Student: The target is a DUF503 domain-containing protein from a SAR202 cluster bacterium, and the binder is a nanobody, numbered sequentially along its chain.

Target: MSESTNMHVGTCKIKLFLPMNLNLKGKRRIVKSLSEQIRSRFNVSVSEIENNELWKIATIGIAIISNKIIVLNQTFDQIFSFIESSNHDLNIISHDIEIIS

Starting binder: QVQLQESGGGLVQPGGSLTLSCAASGYVDGIRAVGWFRQAPGKENEGVAAILIATGRTTYADSVKGRFTISRDNAKDTVYLRMNSLKPEDTAIYYCASLAYDERTNVLFDYWGQGTQVTVSS

Where does the binder sit?

Tutor: Across target strand residues including Lys15, Phe17, Asn91 and Ile93, and neighbouring loops carrying Pro19, Lys56 and His88. Every structure and binding effect here comes from computation, not experiment.

Student: Does the first round's swap in the binder, L99W, favour binding?

Tutor: It is predicted to disfavour it. In CDR3, Leu99 lies against target Phe17, Pro19 and Lys56. Tryptophan loses Pro19, and binder Arg57 loses its hydrogen bond to target Asn91. The double ring may be too bulky.

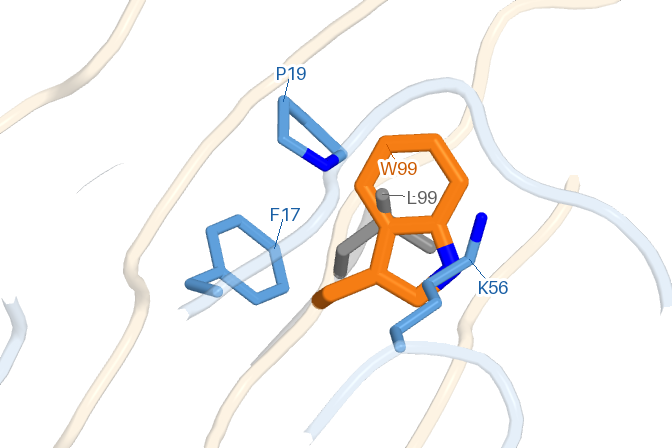
L99W beside target Phe17, Pro19 and Lys56, with the old side chain gray, the new one orange and the target's residues blue. Throughout, dashed lines are the polar contacts of just the one model drawn; some don't hold up in repeat predictions, and the text doesn't count them.

Student: Does L52F outperform the running best?

Tutor: Yes, in the predictions, and it carries forward. In CDR2, Leu52 touches target Phe17 and Asn91. Phenylalanine also reaches Pro19 and Leu90, so its ring probably fills this largely hydrophobic patch better.

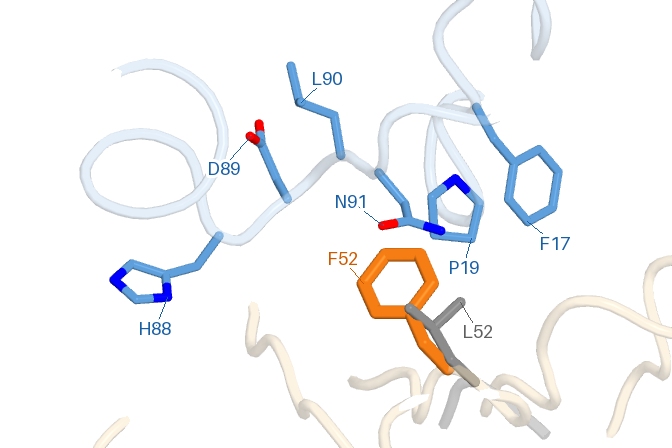
L52F with target Phe17, Pro19, Leu90 and Asn91.

Student: Up, down or flat after T59M, L99S and Y101M?

Tutor: Predicted binding is far down, with no reliable placement of the binder. The swaps remove Thr59's contact with target Asp89, Leu99's hydrophobic bulk, and Tyr101's ring against target Lys15, Ile57 and Ile93. Their effects can't be separated.

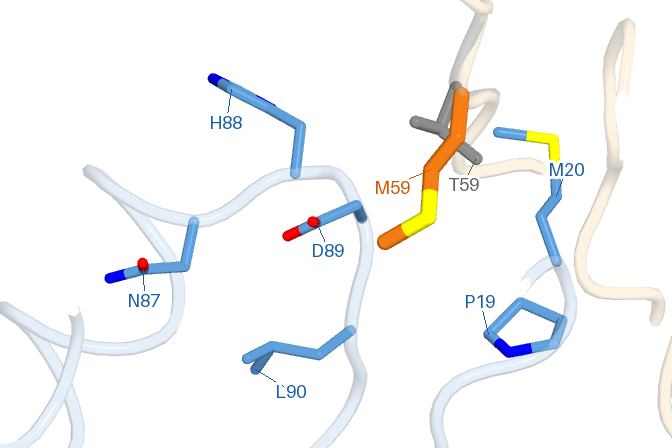
T59M near target His88 and Asp89, laid onto the earlier design's pose.

Student: Do F52I, R57E and L108V damage the interface?

Tutor: Yes, predicted binding suffers badly, and no convincing complex emerges. Two hydrophobic side chains shrink, while glutamate can't donate Arg57's hydrogen bond to the target's Leu90 backbone. Any of these could contribute.

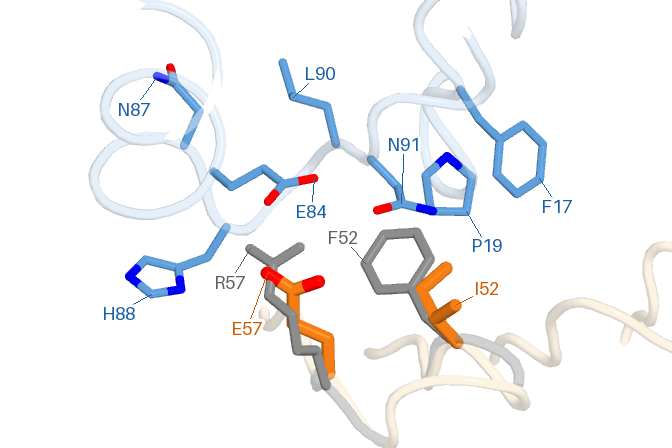
F52I and R57E near target Phe17 and Leu90, laid onto the earlier design's pose.

Student: Does T105R favour or disfavour binding?

Tutor: Neither, by prediction, so the running best stays. Neither side chain at this CDR3 position holds a lasting contact with the target.

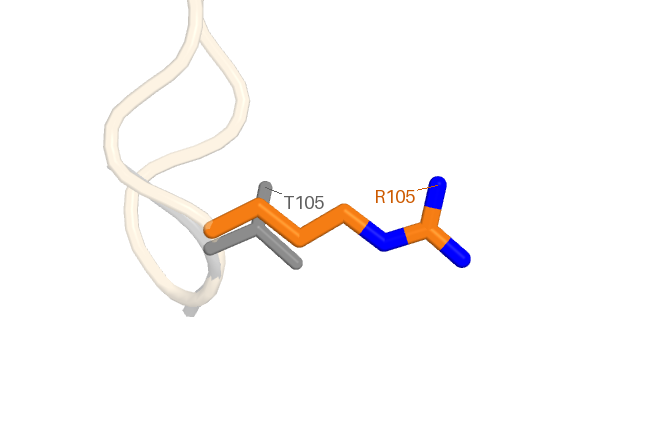
T105R, with no target residue close enough to draw.

Student: Do R32K, F52L and L108F beat the running best?

Tutor: No, they are predicted to fall far short, without a dependable pose. Binder Arg32 in CDR1 rests on target Phe17, and Leu108 on target Lys56 and Ile57. Both are altered while the helpful ring at 52 is removed.

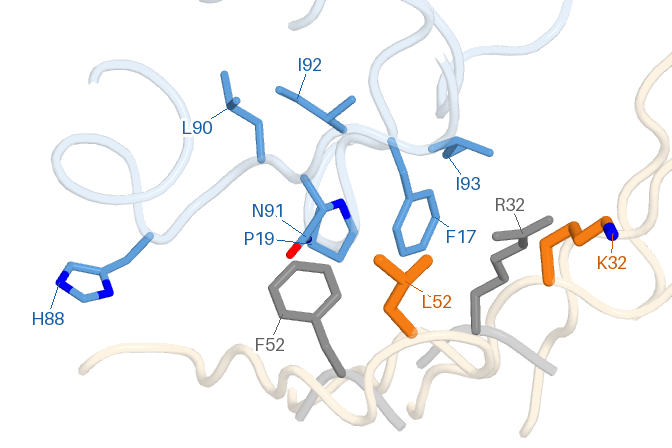
F52L and R32K near target Phe17, Pro19 and Leu90.

Student: Which way does binding move with F52Y, T59E and D110P?

Tutor: Far down in the model, and the binder's position is uncertain. Tyrosine brings a hydroxyl to a hydrophobic patch, glutamate might repel target Asp89, and proline constrains CDR3 where Asp110 grazes target Lys56. None is isolated as the cause.

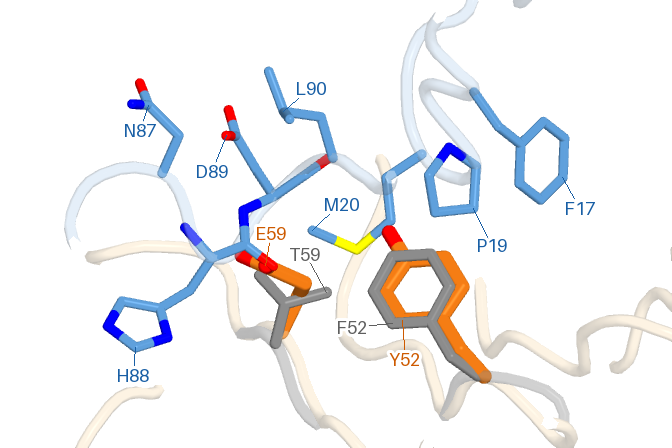
F52Y and T59E near target Pro19 and Asp89, laid onto the earlier design's pose.

Student: Do R32I, E103R and N106R harm the interface?

Tutor: Yes, severely, in the predictions. The pose shifts: binder residue 32 trades target Phe17 for Ile93, and Phe52 loses target Pro19 and Leu90. Glu103's hydrogen bond to target Ser94 disappears, and the new arginines only brush the target.

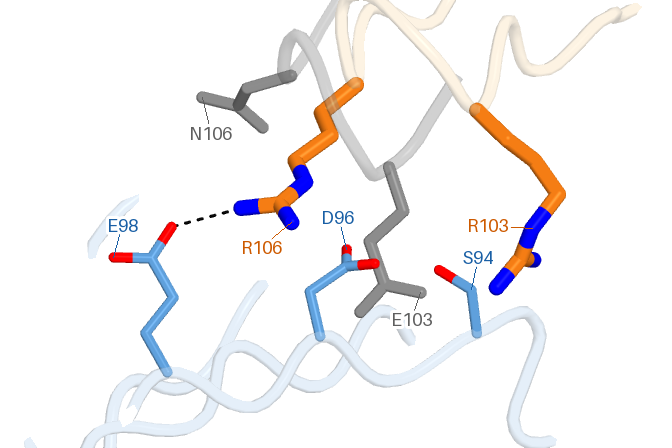
E103R and N106R near target Ser94 and Asp96, with the old binder laid onto the new pose.

Student: Does N106E help binding?

Tutor: Predicted binding is about unchanged, so it isn't kept. Binder Asn106 skims target Lys15 and Leu54, whereas glutamate forms a salt bridge with Lys15. The cost of shedding water may offset that attraction.

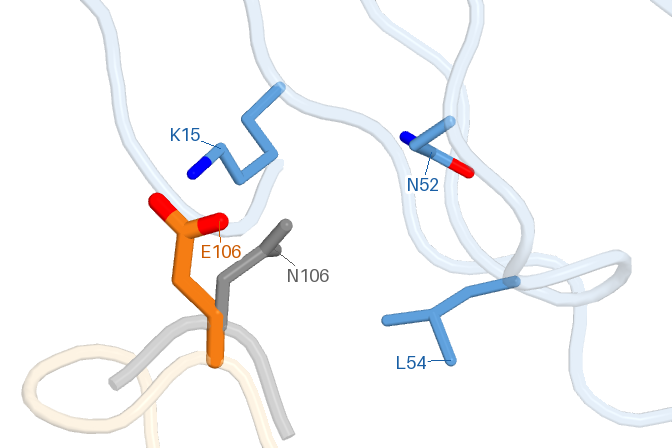
N106E with target Lys15, Asn52 and Leu54.

Student: Do A54D, L99F and F109Y outperform the running best?

Tutor: Yes, computed binding improves, and all three carry forward. Binder Asp54 gains a hydrogen bond to target Asn91, which alanine's side chain can't make. Phe99 keeps target Phe17 and Lys56 but loses Pro19, which binder Ala33 now touches. Position 109 makes no stable contact either way. No single swap can take the credit.

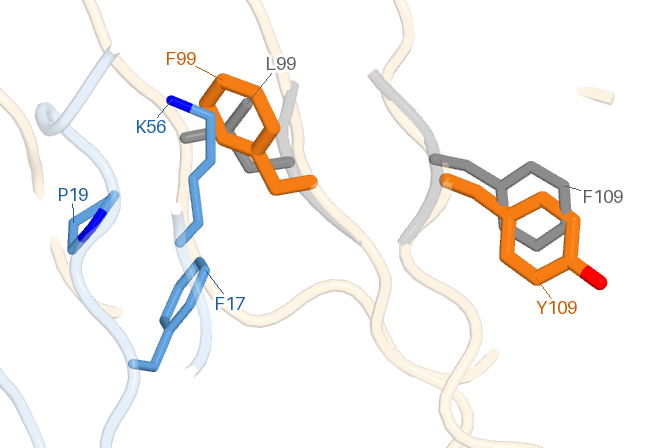
L99F and F109Y, with target Phe17, Pro19 and Lys56.

Student: Up, down or flat for F52K, R57I and F99R?

Tutor: Sharply down, by prediction, with no trustworthy pose. Positive charges replace two rings that cover target Phe17, and isoleucine can't reproduce Arg57's hydrogen bonds to target Asn87, Leu90 and Asn91.

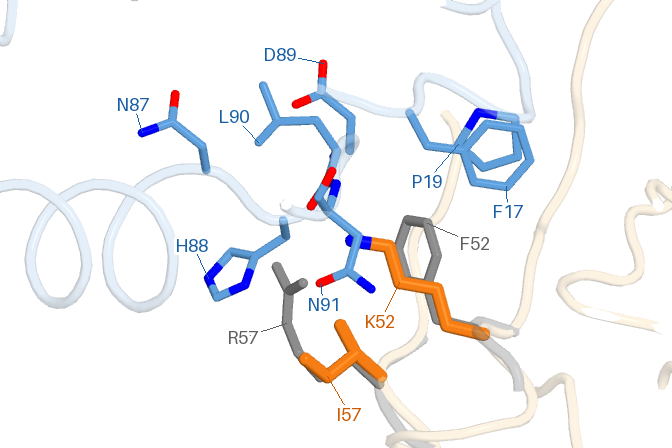
F52K and R57I near target Phe17, Asn87 and Asn91, laid onto the earlier design's pose.

Student: Does the interface suffer with R32W, F52T and L108Y?

Tutor: Yes, the predicted loss is large. Binder Trp32 loses hold of target Phe17, and little Thr52 only grazes Phe17 and Asn91. Tyr108 retains target Leu54 and Lys56, so reduced cover over Phe17 is a plausible cause.

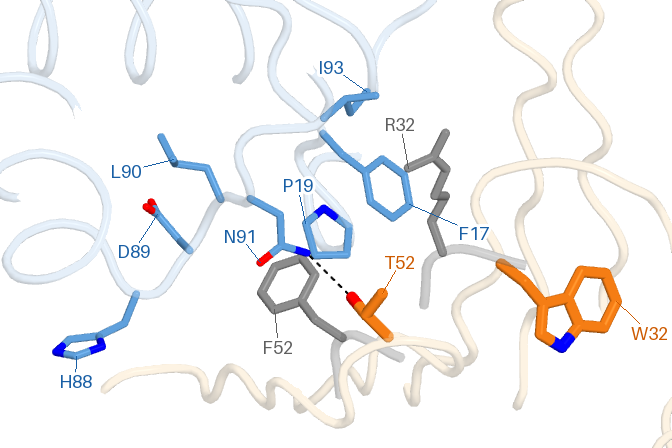
F52T and R32W near target Phe17, Pro19 and Ile93.

Student: Is Y101K favourable for binding?

Tutor: It is predicted to be strongly unfavourable. Binder Tyr101 hydrogen-bonds to target Lys15 and nestles against Lys15, Ile57 and Ile93. Lysine manages only a hydrogen bond to Ile93's backbone, and binder Glu103 loses target Ser94. A flexible chain seems a poor substitute for the ring.

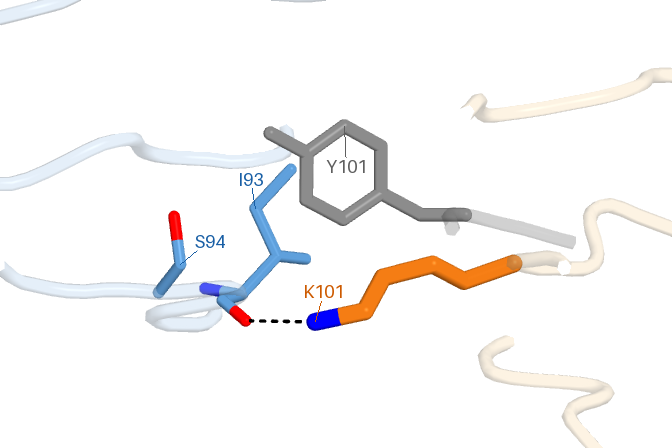
Y101K near target Ile93 and Ser94, with the old binder laid onto the new pose.

Student: Does F99R alone beat the running best?

Tutor: No, it is predicted to do far worse. Arginine keeps target Phe17 and Lys56 and adds hydrogen bonds to the target's backbone at Pro19 and Asn21. But its charge sits near Lys56's, and repulsion may outweigh those gains, even with a new salt bridge from binder Asp110 to Lys56.

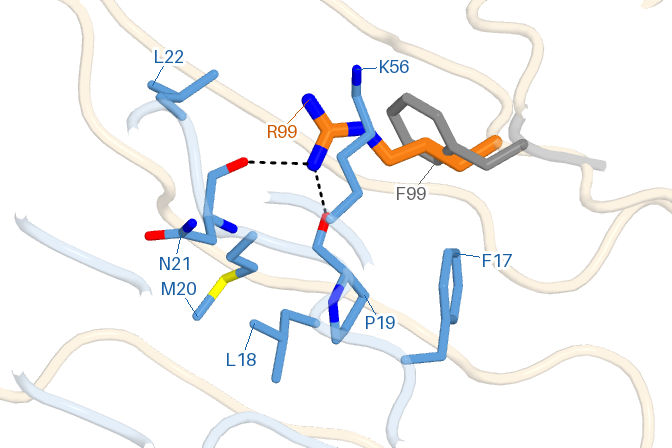
F99R with target Phe17, Pro19, Asn21 and Lys56.

Student: Where does binding go with T58M, Y101R and L108V?

Tutor: Far down, as modelled. Binder Arg101 retains only target Ile93, Met58 loses a faint touch on target His88, and Val108 trades target Leu54 for Phe17 and Ile57. Losing the tyrosine may well contribute, given Y101K.

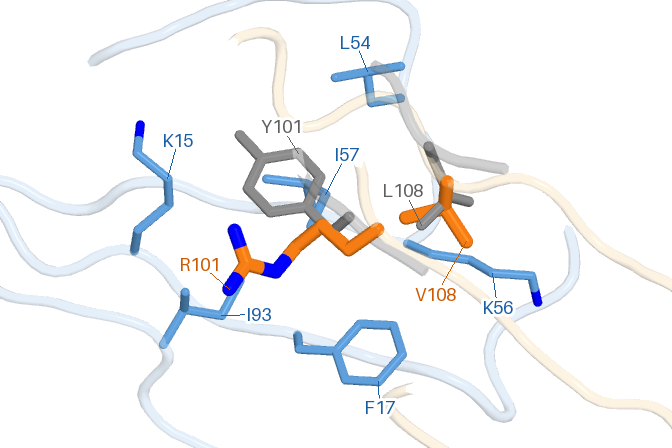
L108V and Y101R near target Lys15, Lys56, Ile57 and Ile93.

Student: Does Y101E damage the interface?

Tutor: Yes, predicted binding drops steeply. Glutamate might pair with target Lys15, yet it makes no persistent contact at all. With either charge faring poorly, the position probably needs tyrosine's ring and hydroxyl.

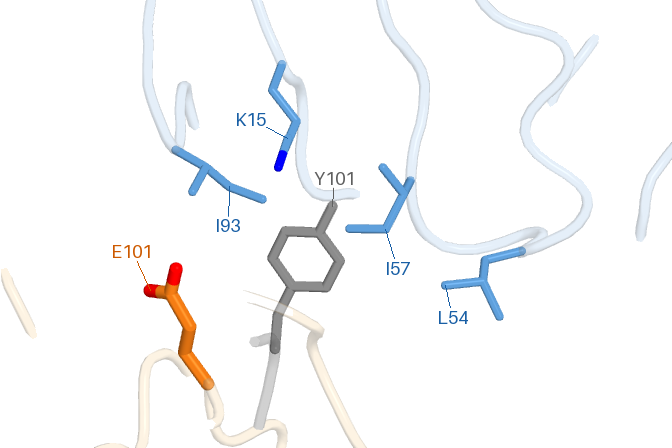
Y101E near target Lys15, Ile57 and Ile93.

Student: Does F52N favour binding?

Tutor: It strongly disfavours predicted binding. Asparagine hydrogen-bonds to target Asn91 but gives up Phe17, Pro19 and Leu90, while binder Arg57 and Thr59 each lose a hydrogen bond. One polar contact apparently can't replace the ring's packing.

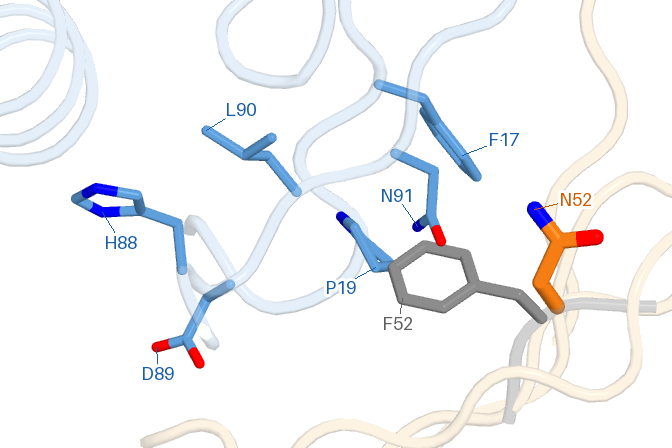
F52N with target Phe17, Pro19, Leu90 and Asn91.

Student: Which design comes out best overall?

Tutor: The one carrying L52F, A54D, L99F and F109Y. It is predicted to bind far better than the start, with moderate confidence in its interface.

Its sequence: QVQLQESGGGLVQPGGSLTLSCAASGYVDGIRAVGWFRQAPGKENEGVAAIFIDTGRTTYADSVKGRFTISRDNAKDTVYLRMNSLKPEDTAIYYCASFAYDERTNVLYDYWGQGTQVTVSS

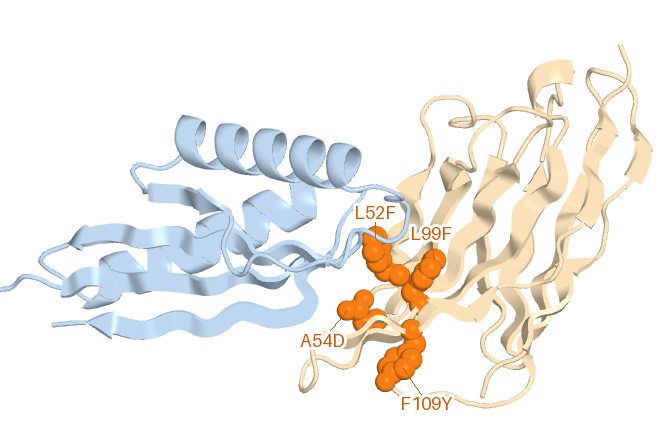
The whole final complex, with the target pale blue, the binder pale orange and side chains that differ from the start as orange spheres.

Student: So what does this target want from a binder?

Tutor: The predictions favour hydrophobic cover over target Phe17 and Pro19: phenylalanine at binder position 52, and phenylalanine or leucine at 99. They also favour binder Tyr101 against target Lys15, Ile57 and Ile93. Around these, the best design hydrogen-bonds through Asp54, Arg57 and Thr59 to the target's stretch from Asn87 to Asn91, and through Glu103 to target Ser94, though none of those residues is swapped alone.

The predictions argue against a small polar residue at binder position 52, tryptophan or arginine at 99, and either charge at 101. Added charge at 105 or 106 brings no predicted gain.